# Recognition of a bacterial YbhB/YbcL protein by a minibinder

The target is a bacterial Raf kinase inhibitor-like protein of the YbhB/YbcL family.

Target sequence: MKLESDAFSANGTIPSKYTCDRQDFSPPLKWDAPPTGTQSLALIVDDPDAPMGTFVHWVLYDLPTEITNLPEAVPNDATLASGGTQGKNDFGKLGYGGPCPPSGTHRYFFKLYALDRYLELASGATKEQLEAAMNGHILAAAELIGRYSRQR

The binder is a helical protein of 90 residues.

Starting sequence: QDDLDDEDDESDVGQVGEGNYSRAYQRRQLRRLKRLARMFIRLIKQVPEGSQSYEYYRIQIIRTLRAYRFVFGLRAMRRLRRKILRQLAQ

Folding the sequences together gives this model.
Amino acid sequence: MKLESDAFSANGTIPSKYTCDRQDFSPPLKWDAPPTGTQSLALIVDDPDAPMGTFVHWVLYDLPTEITNLPEAVPNDATLASGGTQGKNDFGKLGYGGPCPPSGTHRYFFKLYALDRYLELASGATKEQLEAAMNGHILAAAELIGRYSRQR
Amino acid sequence: QDDLDDEDDESDVGQVGEGNYSRAYQRRQLRRLKRLARMFIRLIKQVPEGSQSYEYYRIQIIRTLRAYRFVFGLRAMRRLRRKILRQLAQ
Repeated sequence: MKLESDAFSANGTIPSKYTCDRQDFSPPLKWDAPPTGTQSLALIVDDPDAPMGTFVHWVLYDLPTEITNLPEAVPNDATLASGGTQGKNDFGKLGYGGPCPPSGTHRYFFKLYALDRYLELASGATKEQLEAAMNGHILAAAELIGRYSRQR
Repeated sequence: QDDLDDEDDESDVGQVGEGNYSRAYQRRQLRRLKRLARMFIRLIKQVPEGSQSYEYYRIQIIRTLRAYRFVFGLRAMRRLRRKILRQLAQ
């Protein structure tokens, strides 16, 4: 299972349109087939380089296995029309909030998980709650790293 | 100059926070947290209220205060918060 974006290469620069310097909507993502037995997908986006510890930018779970991509600008709703439920990021809001490094270049980890079940968590779960629910149910994981520094 | 100079450093070191920390650890955290607070105050004043950058810096200030409370206690955190609010009002 492999996670990619049409907007940036692995370890490449995230375009500013997906960051606090511009429109701040989510980048497009795509992945190949998850392993046999996958029942749902989950996504966590976080920044371990943030000055007060890891900053969570996106929590998304219960994605149907039929979905092999996300378009840019996923709405910050509790649920997606295609299926899937959005959790709470570290801004305290649902869905995606983009890179906003106060200084230097930060790494943003897009982490996709293939799970052997639907988790059926309500909207607004934190990263910690999602990780606890995924424990023992992860069949595969994929990672895409993007980088960003402020454009000033 | 800002009100976040080190005048209050001595009064906060040695206070019991939510953890039971050594004075050496507390001095390191005092320096780190004050530096971060000054940085985020400077940055938040450079961006429009309601912007995405403003929201990020606001959250980081709240996280800095939470960490300060954990190390030095609620009273110390409230003193730092008052100083931050005065700086933001300037």

The site consists mostly of loops, which present target Pro51, Met52, Asp90, Phe91, Pro102 and Arg150, together with Phe55 on a strand. Binder helices 2 and 3 lie against it. All structures and effects described here come from computational prediction, not measurement.

Each step makes one or more swaps in the binder and is compared with the reference, the best design so far.

## 1. E55K/R63M

In helix 3, binder Glu55 grazes target Phe91 and Lys93, while binder Arg63 rests against Met52 and Phe55 and forms a salt bridge with Asp90. The pair of swaps is predicted to weaken binding greatly, and no reliable complex emerges. Losing the salt bridge or placing a positive charge near Lys93 could be responsible.

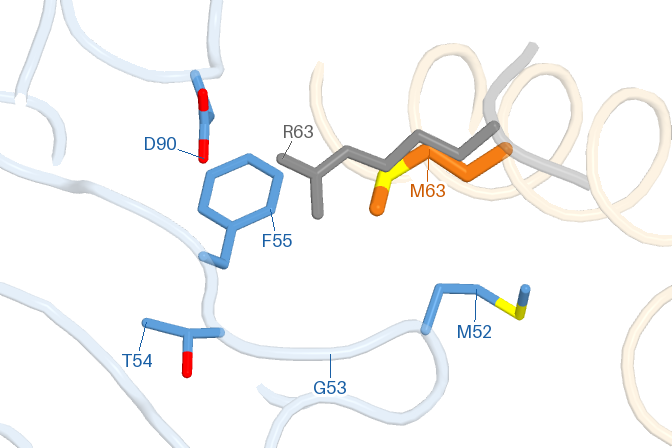
R63M beside target Met52, Phe55 and Asp90, with the old side chain gray, the new one orange and target residues blue. Here and below, any dashes link polar atoms that lie close in one sampled model; some don't hold up in repeat predictions, and the text doesn't count them.

## 2. Y56M

Binder Tyr56, in helix 3, nestles among target Phe55, Phe91, Cys100 and Pro102. Methionine here is strongly disfavored by the calculation, which cannot place the binder with confidence. A flexible chain probably cannot fill the space as a flat phenolic ring does.

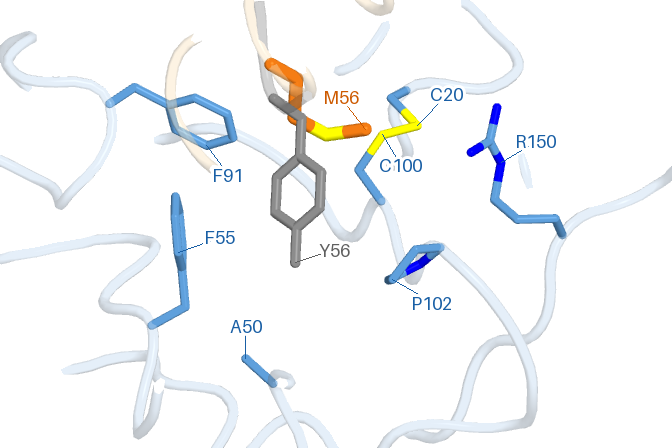
Y56M, laid onto the earlier pose, among target Phe55, Phe91, Cys100 and Pro102.

## 3. V47W

Binder Val47 lies in a loop and has no persistent contact with the target. Tryptophan is predicted to be highly deleterious, leaving the binding mode uncertain. The contacts offer no explanation, though the bulky indole might disturb the loop between the two interface helices.

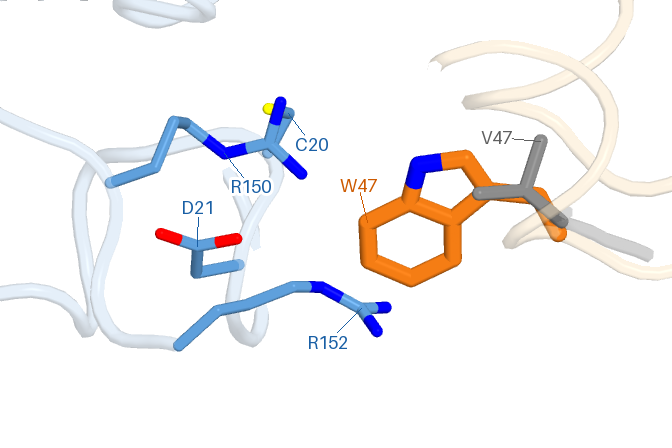
V47W, laid onto the earlier pose, near target Cys20, Asp21, Arg150 and Arg152.

## 4. Q52L

Binder Gln52, in helix 3, lies against target Cys20 and Asp24. Leucine is predicted to strengthen binding, and this design becomes the reference. Leu52 keeps both neighbors and adds Phe91, although binder Arg63 loses its close packing against Asp90. A nonpolar side chain probably suits the aromatic ring better than an amide does.

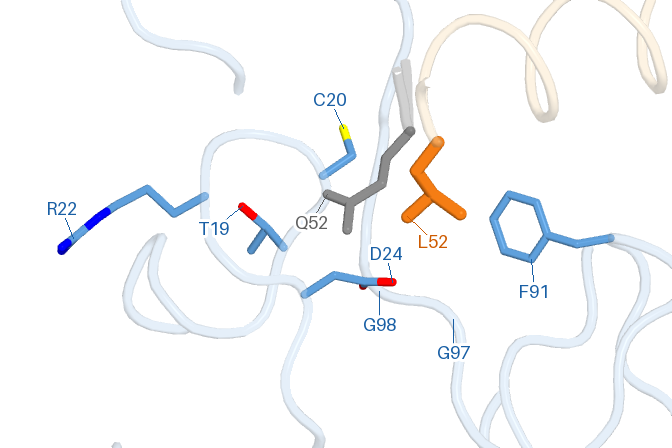
Q52L near target Cys20, Asp24 and Phe91.

## 5. Q60E

In the reference, binder Gln60 of helix 3 only brushes target Ala50, Pro51, Met52 and Phe55. Glutamate is expected to reduce affinity and is not retained. Glu60 settles against Phe55 and binder Arg63 gains a hydrogen bond to the Met52 backbone, but binder Leu52 loses Phe91. That loss, or the cost of putting a charge in nonpolar surroundings, may outweigh the gains.

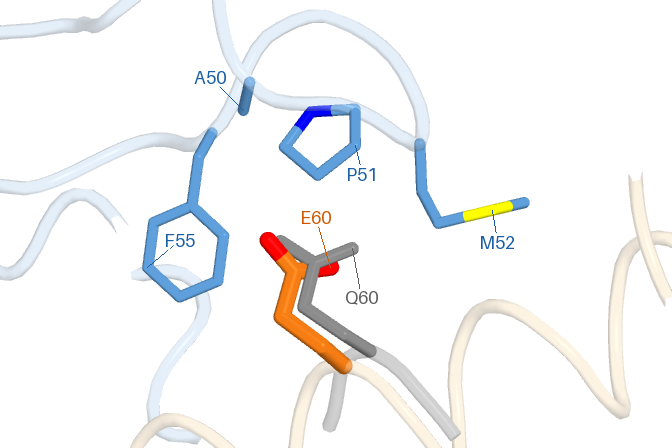
Q60E beside target Ala50, Pro51, Met52 and Phe55.

## 6. L36V/L52M

Binder Leu36, in helix 2, skims target Pro51 and Met52, while binder Leu52 meets Cys20, Asp24 and Phe91. Together the swaps are predicted to be neutral, so the reference stands. Val36 sits more firmly against its two neighbors, and the new methionine keeps leucine's partners. Binder Gln60 gains contact with Phe55, while Arg63 loses a hydrogen bond to the Gly53 backbone. Both positions seem to tolerate another nonpolar residue, unless opposing effects cancel.

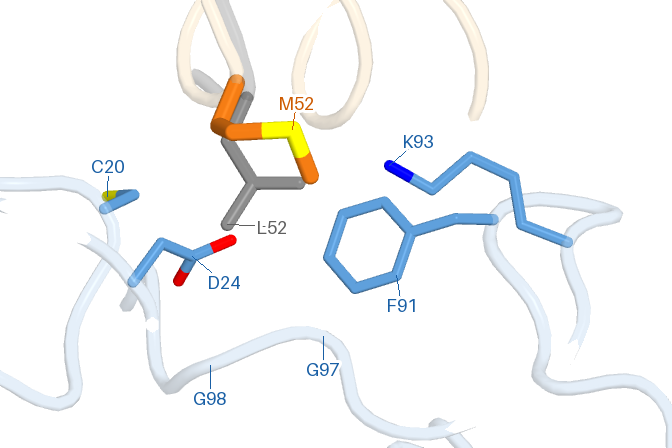
L52M near target Cys20, Asp24 and Phe91.

## 7. L36E/F40Y

Binder Leu36 lightly contacts target Pro51 and Met52, and binder Phe40, one helical turn along, rests on Pro51 and Pro102. The combination is expected to reduce affinity sharply and yields no dependable pose. Both swaps add polarity against a nonpolar surface, a plausible cause, but their effects cannot be separated.

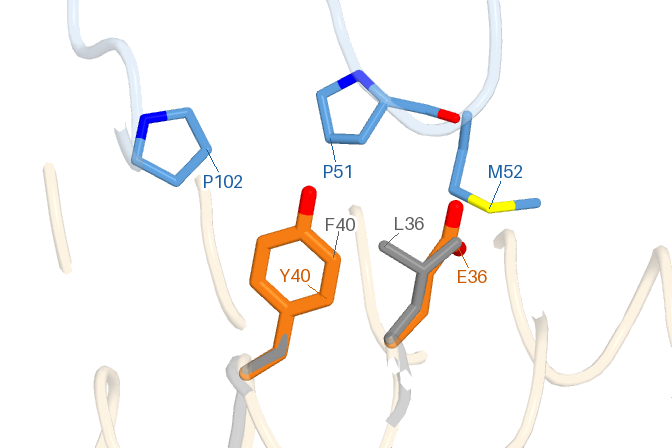
L36E/F40Y, laid onto the earlier pose, with target Pro51, Met52 and Pro102.

## 8. Y56F

This swap removes only the hydroxyl of binder Tyr56, whose side chain meets target Phe55, Phe91, Cys100 and Pro102. It is predicted to weaken binding severely, with no trustworthy placement of the binder. Taken with Y56M, this suggests that the hydroxyl matters and a ring alone is insufficient. The modelled contacts, however, identify no hydrogen-bond partner for it.

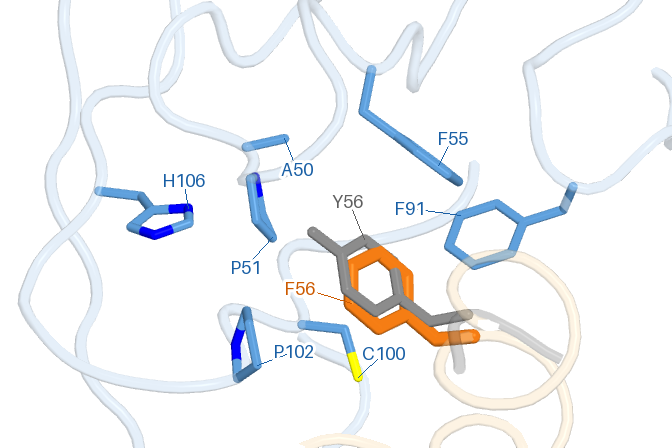
Y56F among target Phe55, Phe91, Cys100, Pro102 and His106.

## 9. S53A

Binder Ser53, in helix 3, forms a hydrogen bond with target Arg150. Alanine is favored by the calculation and enters the reference. Ala53 makes only glancing contact with Cys20, Cys100 and Arg150, which does not account for the gain. Alanine's greater helix propensity may help, and the serine's bond may have been worth little more than one to water.

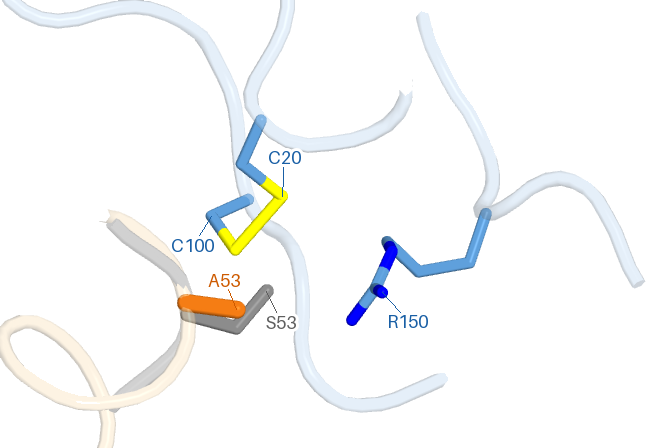
S53A near target Cys20, Cys100 and Arg150.

## 10. R63W

Binder Arg63 now lies against target Met52 and Phe55, forms hydrogen bonds with the backbone of Gly53 and Thr54, and pairs with Asp90. Tryptophan is predicted to leave binding essentially unchanged, and the reference keeps arginine. Trp63 gives up the polar bonds but covers Met52, Phe55 and Asp90. Its broad ring apparently compensates, so the salt bridge alone is unlikely to explain step 1.

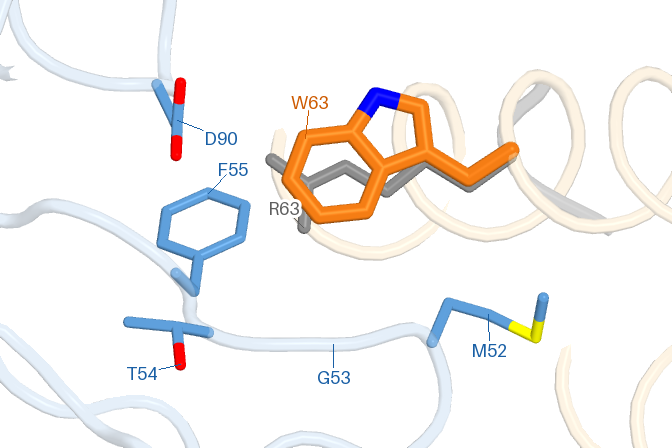
R63W beside target Met52, Gly53, Thr54, Phe55 and Asp90.

## 11. R63W/T64I

Binder Arg63, with the same packing and polar bonds, is now swapped along with its neighbor Thr64, which just reaches target Met52. The pair is expected to enhance affinity, and both swaps join the reference. Trp63 again covers Met52, Phe55 and Asp90, while Ile64 and binder Gln60 close in on Met52. Since R63W alone is predicted to be neutral, the gain points to Ile64, at least alongside Trp63, probably through better burial of the methionine.

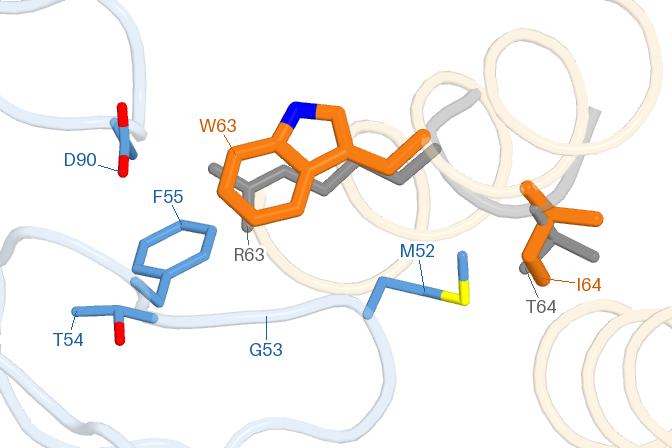
R63W/T64I around target Met52, Phe55 and Asp90.

## 12. A67P

Binder Ala67, farther along helix 3, has marginal contact with target Met52. Proline is predicted to be deleterious and is set aside. Pro67 has no lasting contact with the target. Lacking an amide hydrogen, it probably also distorts the helix that carries Trp63 and Ile64.

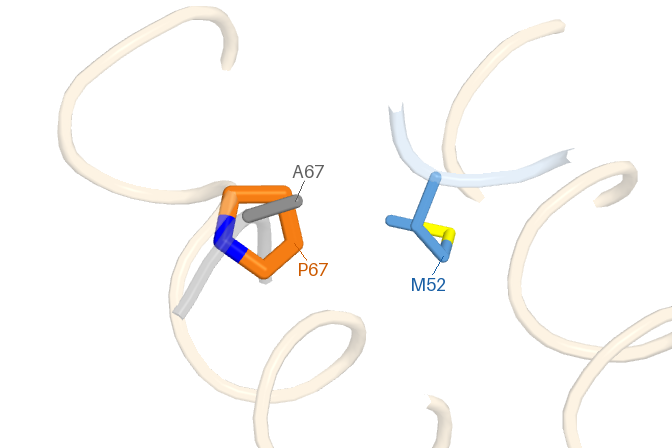
A67P near target Met52.

## 13. Q60E

This swap returns in a changed setting, with binder Gln60 now resting against target Met52. The calculation neither favors nor disfavors it, and glutamine stays. Glu60 contacts both Pro51 and Met52. The contrast with step 5 suggests that the cost of glutamate depends on the surrounding binder residues.

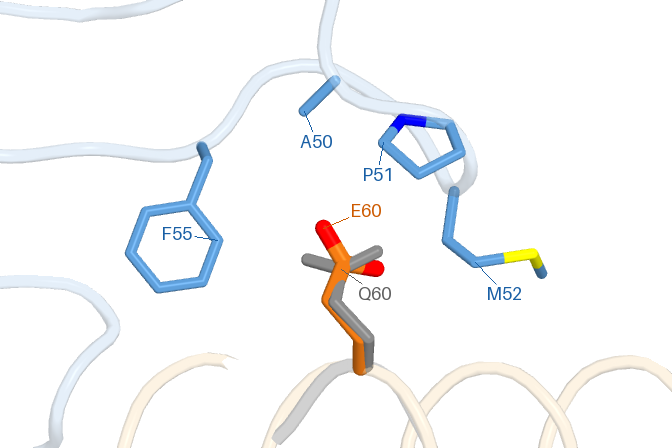
Q60E with target Ala50, Pro51, Met52 and Phe55.

## 14. L74R

Binder Leu74, in helix 4, makes no regular contact with the target. Arginine is predicted to be neutral and is not adopted. Arg74 also stays clear of the target, which probably explains why so large a chemical change matters so little.

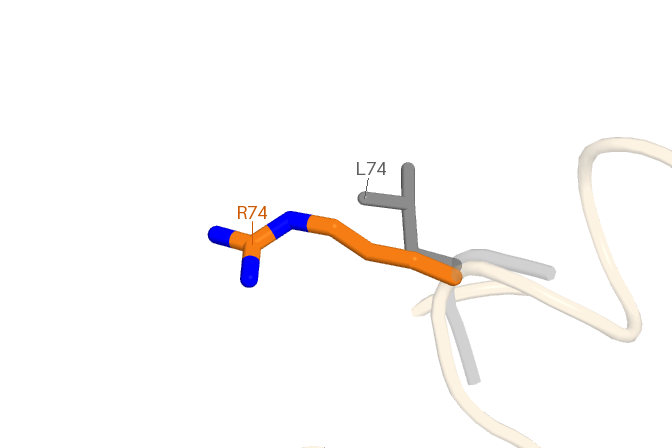
L74R, with no target residue close enough to be drawn.

## 15. E55F/A67L

Binder Glu55 grazes target Phe91, and binder Ala67 grazes Met52. The two swaps are strongly disfavored by the calculation. The new phenylalanine only skims Phe91 and Lys93, and although Leu67 fits against Met52, binder Gln60 loses its contact there. Crowding around Met52 or loss of the acid near Lys93 could contribute, but neither swap is tested alone.

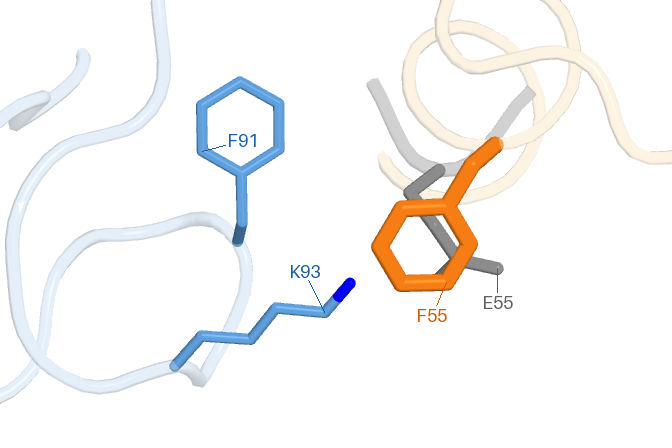
E55F near target Phe91 and Lys93.

## 16. Q60L/A67F

Binder Gln60 lies against target Met52, with binder Ala67 at the fringe of the same residue. The pair is expected to reduce affinity drastically, and no well-defined complex results. Phenylalanine may overfill the space around Met52, consistent with step 15, although leucine at position 60 could equally be at fault.

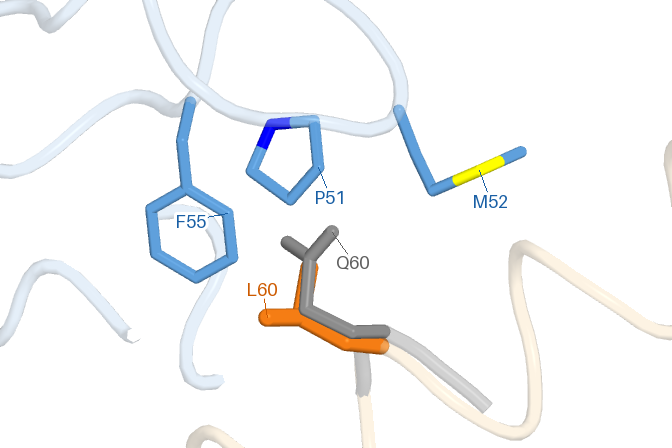
Q60L beside target Pro51, Met52 and Phe55.

## What the target wants

The best design is the reference from step 11, carrying Q52L/S53A/R63W/T64I. Its interface is modelled with confidence, and it is predicted to bind far better than the starting design.

Final sequence: QDDLDDEDDESDVGQVGEGNYSRAYQRRQLRRLKRLARMFIRLIKQVPEGSLAYEYYRIQIIWILRAYRFVFGLRAMRRLRRKILRQLAQ

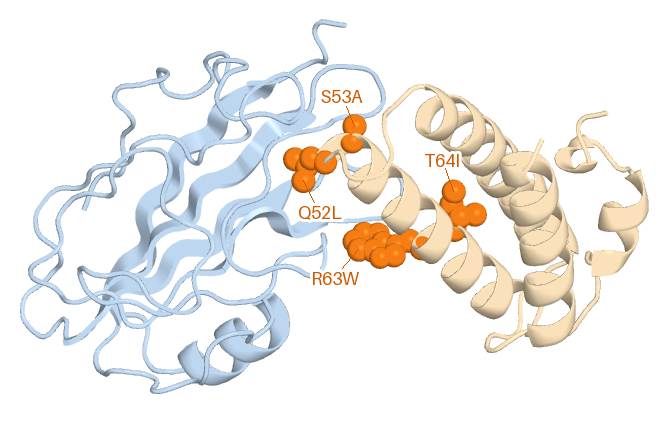
The final complex, with the target pale blue, the binder pale orange and side chains that differ from the start as orange spheres.

The predictions favor a largely nonpolar interface built around binder Tyr56, which neither methionine nor phenylalanine can replace. In helix 3, they favor leucine, or perhaps methionine, at position 52 against target Phe91, and alanine over serine at 53. Tryptophan at 63 with isoleucine at 64 covers target Met52, with glutamine at 60 alongside.

In helix 2, binder Leu33, Leu36, Met39, Phe40 and Leu43 together cover target Pro51, Met52 and Pro102, while Ile59 of helix 3 meets Phe55. Hydrogen bonds from binder Arg32 to the Pro51 backbone and from Tyr57 to Arg150 persist, though their importance is untested.

The calculations argue against tryptophan at binder position 47 and proline at 67, and glutamate at 60 is at best neutral. On the weaker evidence of paired swaps, they also discourage adding polarity at 36 and 40, replacing Glu55, and putting bulky side chains at 67.